Nanobody design against the putative sugar epimerase YhfK

The nanobody (VHH) covered a surface of YhfK, a putative sugar epimerase from Bacillaceae, made up of a strand near the start of the target chain and the largely nonpolar face of a neighboring helix. All structures and binding effects described here were predicted by computation, and none was measured.

Target sequence: MNYTILHPGGLLNEPGTGKIKAADYVVRDTIPREDVAQTAVAALNEEKTYHRAFDLVTGETEIKEALKNI

Starting nanobody: QVQLVESGGGLVQPGGSLRLSCAASRSISSFDFMGWYRQAPGKERESVASHVFDDIILYADSVKGRFTISRDNAKNTVYLQMNSLKPEDTAVYYCTTLRSFILSASWGQGTQVTVSS

This is the structural model for those sequences.
């Protein structure tokens, strides 16, 4: 069973930026719900996230690139 | 863990329509996330349509306006209505559903969609 656990920061009802910071630990911050949704969709298809748990907040890296470098 | 079975694929001519179904082994009313993905031979699997949280629907740019994701909780079934099909939509289509932020990457066998004249 391959699984990924997401720990998003504070959720916002703002338009998504398409850019996140994802790591084992991030400084507490916020993230639009749309970016969390896009991250979940991308993570299902990204093997680098399997069996991982990580934090995510708004950042400066494209979602798919951030997940590949997790 | 819920088990999902995709069906409804087939051979169709360009411009045609198909409706894919994803039957769940248990109720899907407790799921936060639903998604359809596809994989063509020699290509990476890509997201097609997703229903995330109770109000966010995401589509790949290549299918916007042509595909619609929906669900029928009474039948424990999630659907993908595919209209105006193109040869580049040819792929094996997979569905998944998720609870909370615990994401599963288990993939079934899928249902084949072939768009060819």
């Amino acid at each position: 069973m391959n699984y990924t656990i997401l720990h998003p920061g504070g959720l916002l009802n703002e338009p998504g930026t398409g850019k996140i910071k994802a790591a084992d630990y991030v400084v507490r911050d916020t993230i639009p719900r749309e970016d969390v949704a896009q991250t979940a969709v991308a993570a299902l298809n990204e093997e680098k996230t399997y069996h991982r748990a990580f934090d995510l907040v708004t950042g400066e890296t494209e979602i798919k690139e951030a997940l590949k470098n997790i | 863990q819920v088990q999902l079975v995709e069906s409804g694929g087939g051979l169709v001519q360009p411009g045609g329509s198909l409706r894919l179904s994803c039957a769940a082994s248990r109720s899907i009313s407790s799921f936060d996330f639903m998604g359809w993905y596809r994989q063509a031979p020699g290509k990476e699997r890509e997201s097609v349509a997703s229903h995330v949280f109770d109000d966010i629907i995401l589509y790949a740019d290549s299918v916007k306006g042509r595909f619609t994701i929906s669900r029928d909780n009474a039948k424990n079934t999630v659907y993908l209505q595919m209209n105006s099909l193109k040869p580049e939509d040819t792929a094996v289509y997979y569905c998944t559903t998720l609870r909370s932020f615990i994401l599963s990457a288990s993939w079934g066998q899928g249902t084949q969609v072939t768009v060819s004249s």

Residues are numbered sequentially along each chain, without an antibody numbering scheme. At the start, CDR3 residues F101, L103 and A105 formed backbone hydrogen bonds with target L6, T4 and N2, respectively. CDR2 covered the target helix around R33 and A37, while framework Y37 and R45 met its other end, around L44 and N45. Each step mutated the parent sequence, meaning the best design up to that point, and was compared with it.

1. F31->I scored about level with the parent sequence and was not kept. Neither side chain made steady contact with the target from this CDR1 position, so the interface probably had little use for the ring.

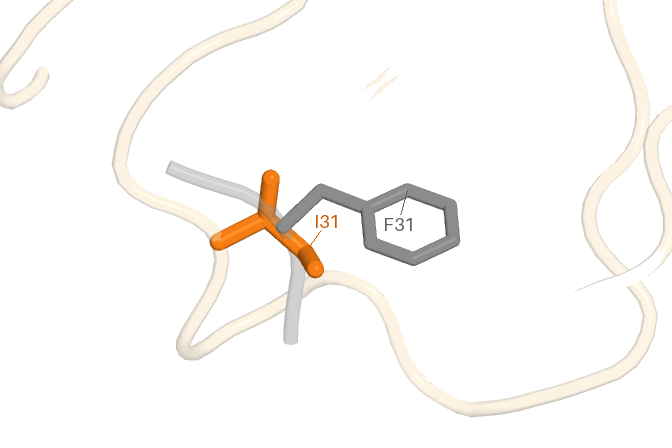
F31->I, with the old side chain in gray and the new in orange; target residues, blue in close-ups, are too distant to appear here. Dashes in these pictures mark polar contacts in a single prediction; the text goes by what most predictions agree on, which may be fewer bonds.

2. S106->E was computed to be neutral, and serine stayed. This CDR3 residue grazed target N2 as serine and target M1 as glutamate, and the added charge found no salt-bridge partner.

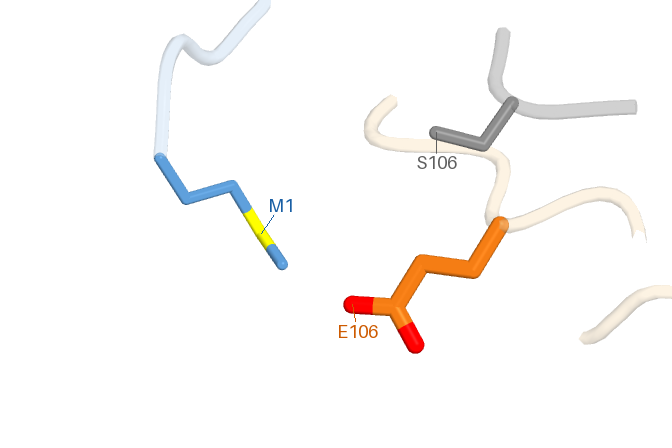
S106->E beside target M1.

3. A105->P improved the modelled interface and was carried forward. Alanine had made a backbone hydrogen bond with target N2 and rested against N2 and Y50. Proline, which has no backbone NH, gave up these contacts and lay against target L44. Nonpolar contact with the leucine, perhaps helped by a stiffer CDR3, may have outweighed the loss.

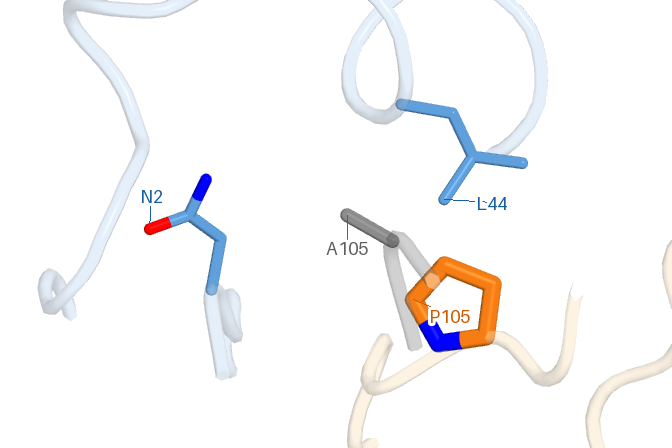
A105->P with target N2 and L44, the old binder laid onto the new pose.

4. L98->F + S104->A scored above the parent sequence, and both CDR3 mutations were kept. Phenylalanine met target L44, as leucine had, while position 104 stayed in marginal contact with target N2 and Y3. Binder R45 also gained a hydrogen bond to the backbone of target L44. The ring may have filled the space beside L44 better, but this step did not separate the two mutations.

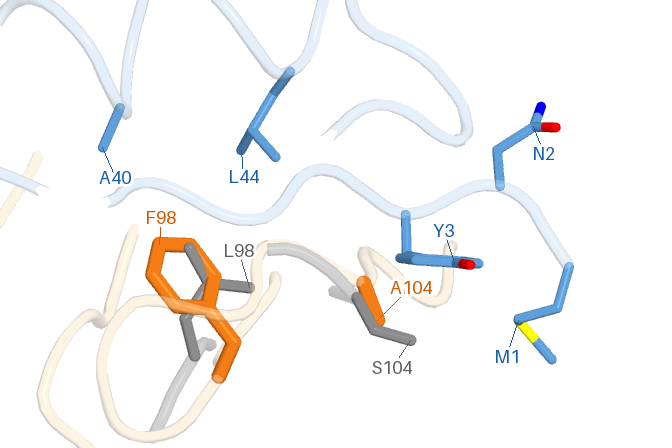
L98->F + S104->A with target M1, N2, Y3, A40 and L44.

5. S100->G was computed to be favorable and joined the parent sequence. Neither residue touched the target steadily, and binder I56 lost its contact with target A37, so the contacts did not explain the gain. Glycine may have allowed an easier bend in CDR3.

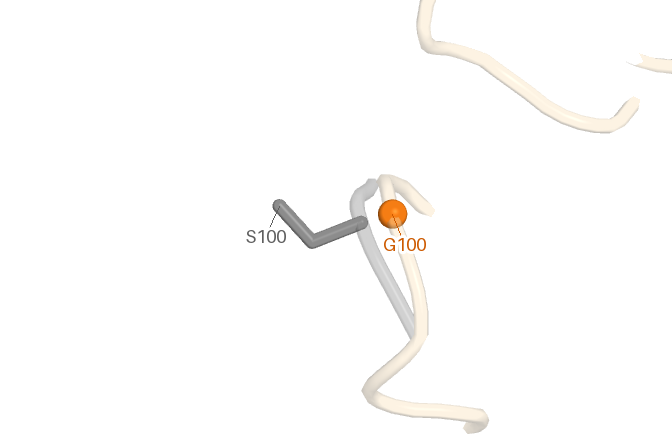
S100->G, with no target residue near enough to draw.

6. L58->V made no appreciable difference to the score, and leucine was retained. The shorter CDR2 side chain kept target Q38 and exchanged A37 for V41, apparently an even trade of one nonpolar contact for another.

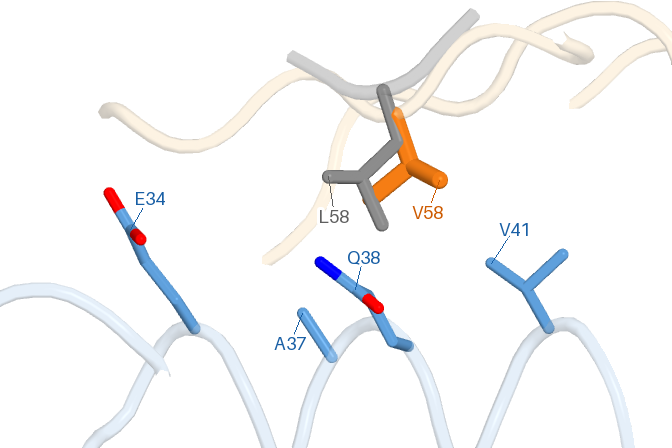
L58->V with target E34, A37, Q38 and V41.

7. With V52->W, the modelled interface deteriorated sharply, and the parent sequence stood. The CDR2 tryptophan reached target A40 as well as A37, but binder F53 lost target R33, binder I56 lost target E34, and binder R45 lost its hydrogen bond to the target L44 backbone. In this setting, the bulky ring seemed to fit only at the expense of other contacts.

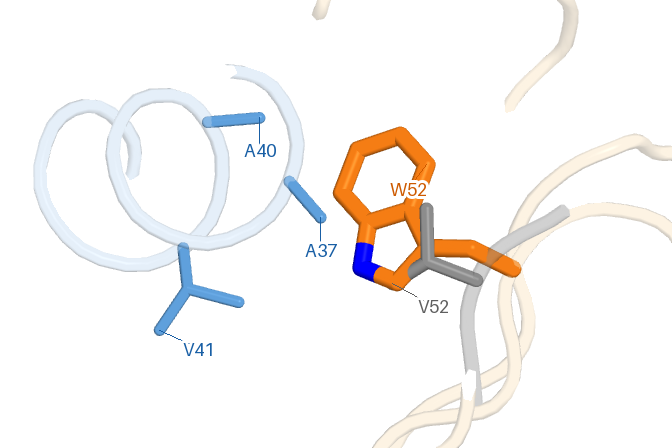
V52->W with target A37, A40 and V41.

8. V52->W + D55->Y + I102->Y scored above the parent sequence, and all three were adopted. W52 now covered target V36, A37 and A40. Also in CDR2, position 55 traded a salt bridge with target R33 for a hydrogen bond to target N13. In CDR3, Y102 lay against target Y3 and I5, where isoleucine had only skimmed T4 and I5. Since tryptophan alone had been strongly unfavorable, one or both tyrosines presumably accommodated it or outweighed its cost.

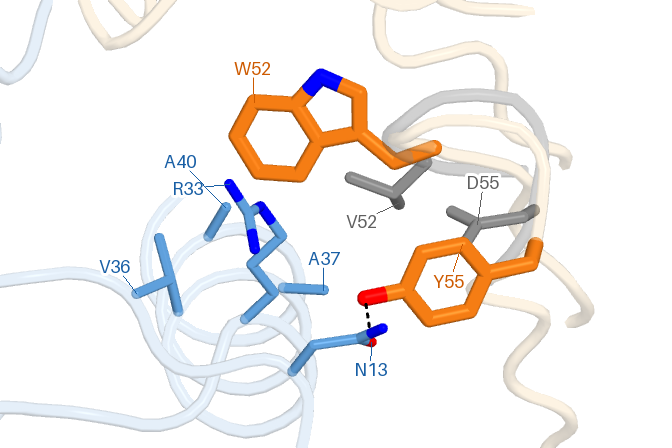
V52->W + D55->Y with target N13, R33, V36, A37 and A40.

9. F98->L was computed to be strongly unfavorable and was discarded. Leucine still touched target L44, but binder L103 no longer did, and binder R45 lost hydrogen bonds to target N45 and the L44 backbone. A new contact between binder A104 and target Y3 did not compensate. This reversal isolated position 98 and suggested that its ring supported the surrounding contacts.

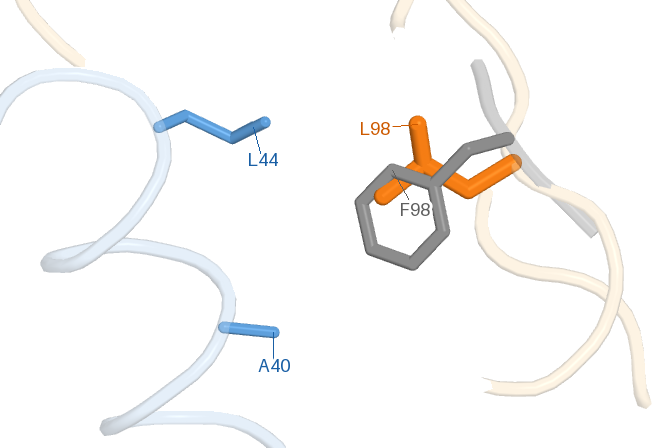
F98->L with target A40 and L44.

10. F33->V + F101->I scored far below the parent sequence and was dropped. F33 in CDR1 had rested on target V41, and F101 in CDR3 on target L6, P8, L11 and V36. The mutant could not be placed reliably on the target. Removing two rings probably cost too much nonpolar surface, though neither mutation could be singled out.

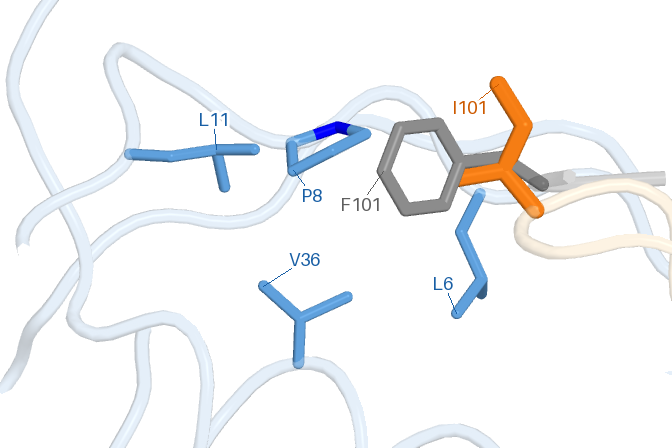
F101->I with target L6, P8, L11 and V36.

11. F98->D made the modelled interface deteriorate severely, so phenylalanine stayed. No dependable binding arrangement emerged. A short, charged side chain is costly to bury and was probably a poor substitute for a ring against target L44.

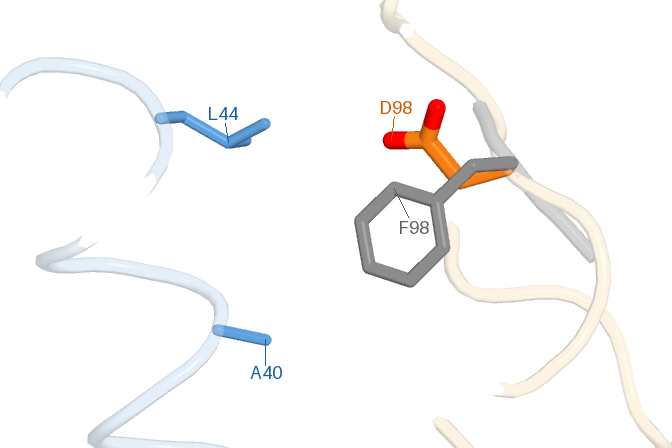
F98->D with target A40 and L44.

12. L103->Y was computed to be highly unfavorable and was not kept. Leucine had bridged the target's strand and helix, touching T4, L6, A40 and L44 while its backbone bonded to T4. The mutant's placement was uncertain, but the longer, polar-tipped ring may not have fitted this space.

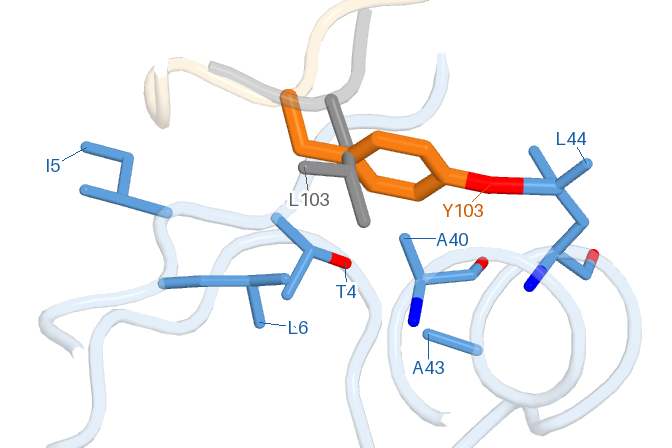
L103->Y with target T4, I5, L6, A40, A43 and L44.

13. F101->Y scored on a par with the parent sequence, which was retained. Tyrosine preserved the backbone hydrogen bond to target L6 and the contacts with L6, P8 and V36, losing only L11. The site appeared to tolerate a hydroxyl on the ring without profiting from it.

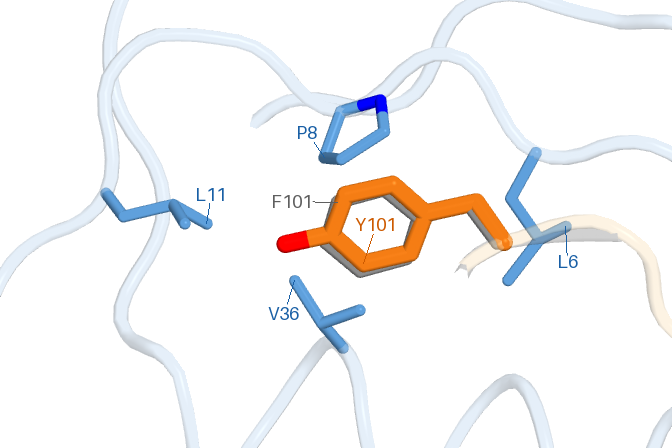
F101->Y with target L6, P8, L11 and V36.

14. I56->V + F101->I scored far below the parent sequence, and neither was kept. In CDR2, valine held target R33 but lost E34. I101 kept the backbone bond and its contacts with target L6 and P8, but reached neither L11 nor V36. Binder F53 picked up target V36, while binder L103 lost target L44. The smaller side chains probably left the interface underfilled, though their separate shares were unknown.

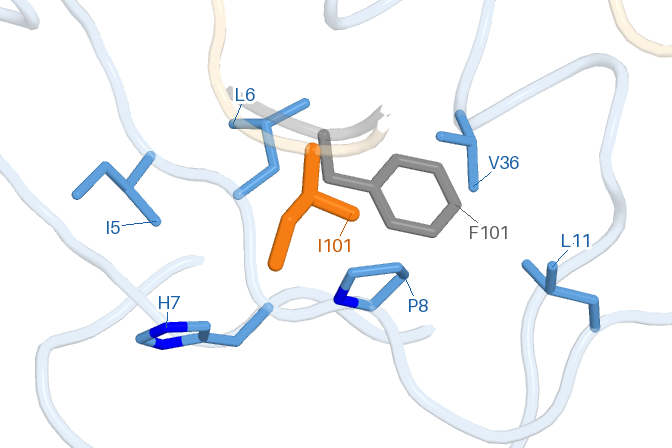
F101->I with target I5, L6, H7, P8, L11 and V36.

15. With F98->I, the modelled interface deteriorated greatly, and the mutation was rejected. Like leucine, isoleucine still touched target L44 while binder L103 lost contact with it. Hydrophobicity alone therefore seemed insufficient here without the size or flat shape of phenylalanine.

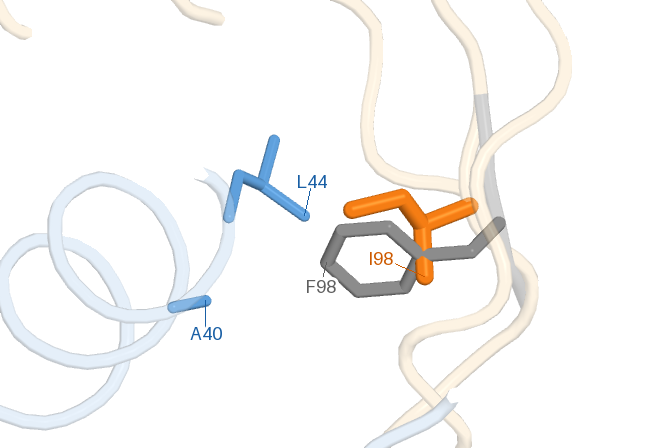
F98->I with target A40 and L44.

16. P105->Q was computed to be roughly neutral, so proline remained. Glutamine restored the backbone bond with target N2 and the contacts with N2 and Y50, and it both touched target L44 and hydrogen-bonded to its backbone. Binder F98 and A104 gained target A40 and M1, respectively, while framework W107 lost target L44. The contacts did not explain why these additions brought no net gain.

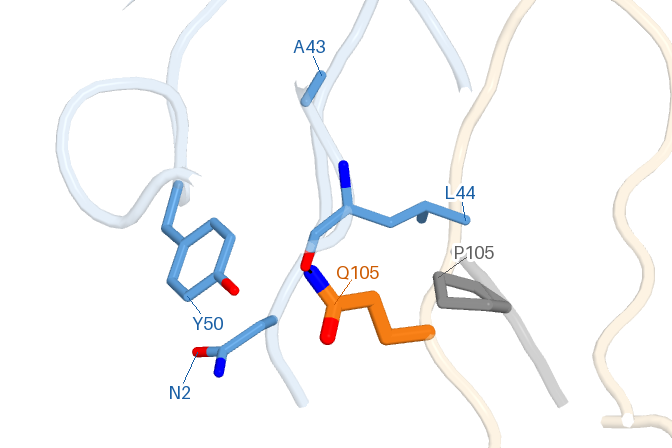
P105->Q with target N2, A43, L44 and Y50.

17. Y102->W + L103->R scored far below the parent sequence and was discarded. Y102 had lain against target Y3 and I5, and L103 between the target's strand and helix; the mutant gave no trustworthy model of the complex. Placing a charge in the leucine's largely nonpolar site was a plausible cause, but the tryptophan was not tested alone.

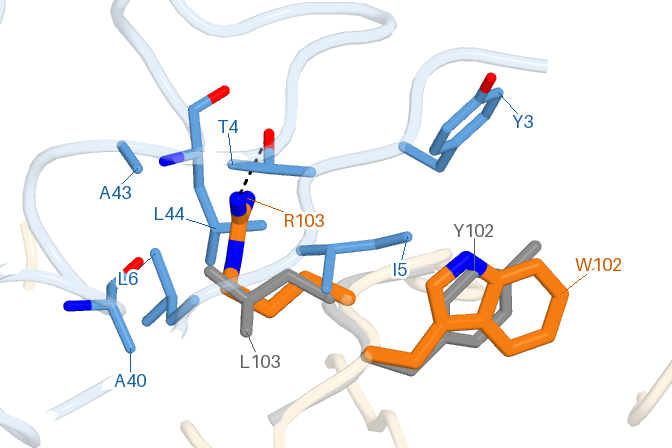
Y102->W + L103->R with target Y3, T4, I5, L6, A40, A43 and L44.

The best design was the one reached in step 8, carrying V52->W + D55->Y + L98->F + S100->G + I102->Y + S104->A + A105->P. It scored far above the starting nanobody, and its interface was predicted with confidence.

Final nanobody: QVQLVESGGGLVQPGGSLRLSCAASRSISSFDFMGWYRQAPGKERESVASHWFDYIILYADSVKGRFTISRDNAKNTVYLQMNSLKPEDTAVYYCTTFRGFYLAPSWGQGTQVTVSS

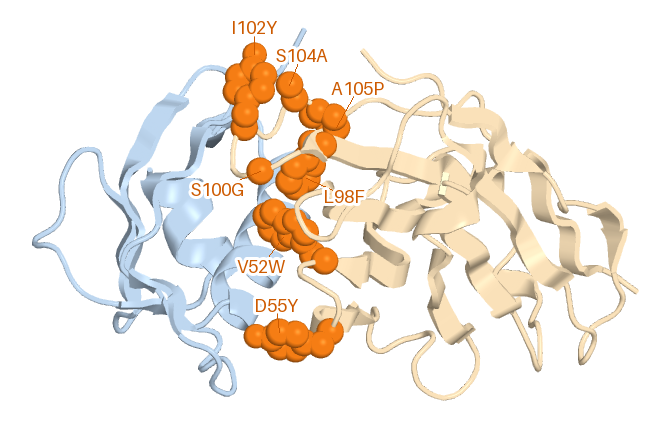
The final complex, with the target in pale blue, the binder in pale orange and the side chains that differ from the start as orange spheres.

Overall, the predictions favored a binder that paired its CDR3 backbone with target T4 and L6 and covered the adjoining helix with well-fitted nonpolar side chains. The clearest preferences were phenylalanine at binder position 98, against target L44, and leucine over tyrosine at 103, between strand and helix. At 101, either phenylalanine or tyrosine served, whereas isoleucine appeared only in strongly unfavorable pairs. Glycine was favored at 100, and proline and glutamine, which both reached target L44, did about equally well at 105. Framework Y37 and R45 supplied hydrogen bonds to the helix but were never varied.

The predictions argued against aliphatic or acidic replacements at binder position 98, and against a large ring or, less certainly, a charge at 103. Tryptophan at 52 was favorable only as part of a set with Y55 and Y102. The mutations tried at 31, 58 and 106 made little difference to predicted binding.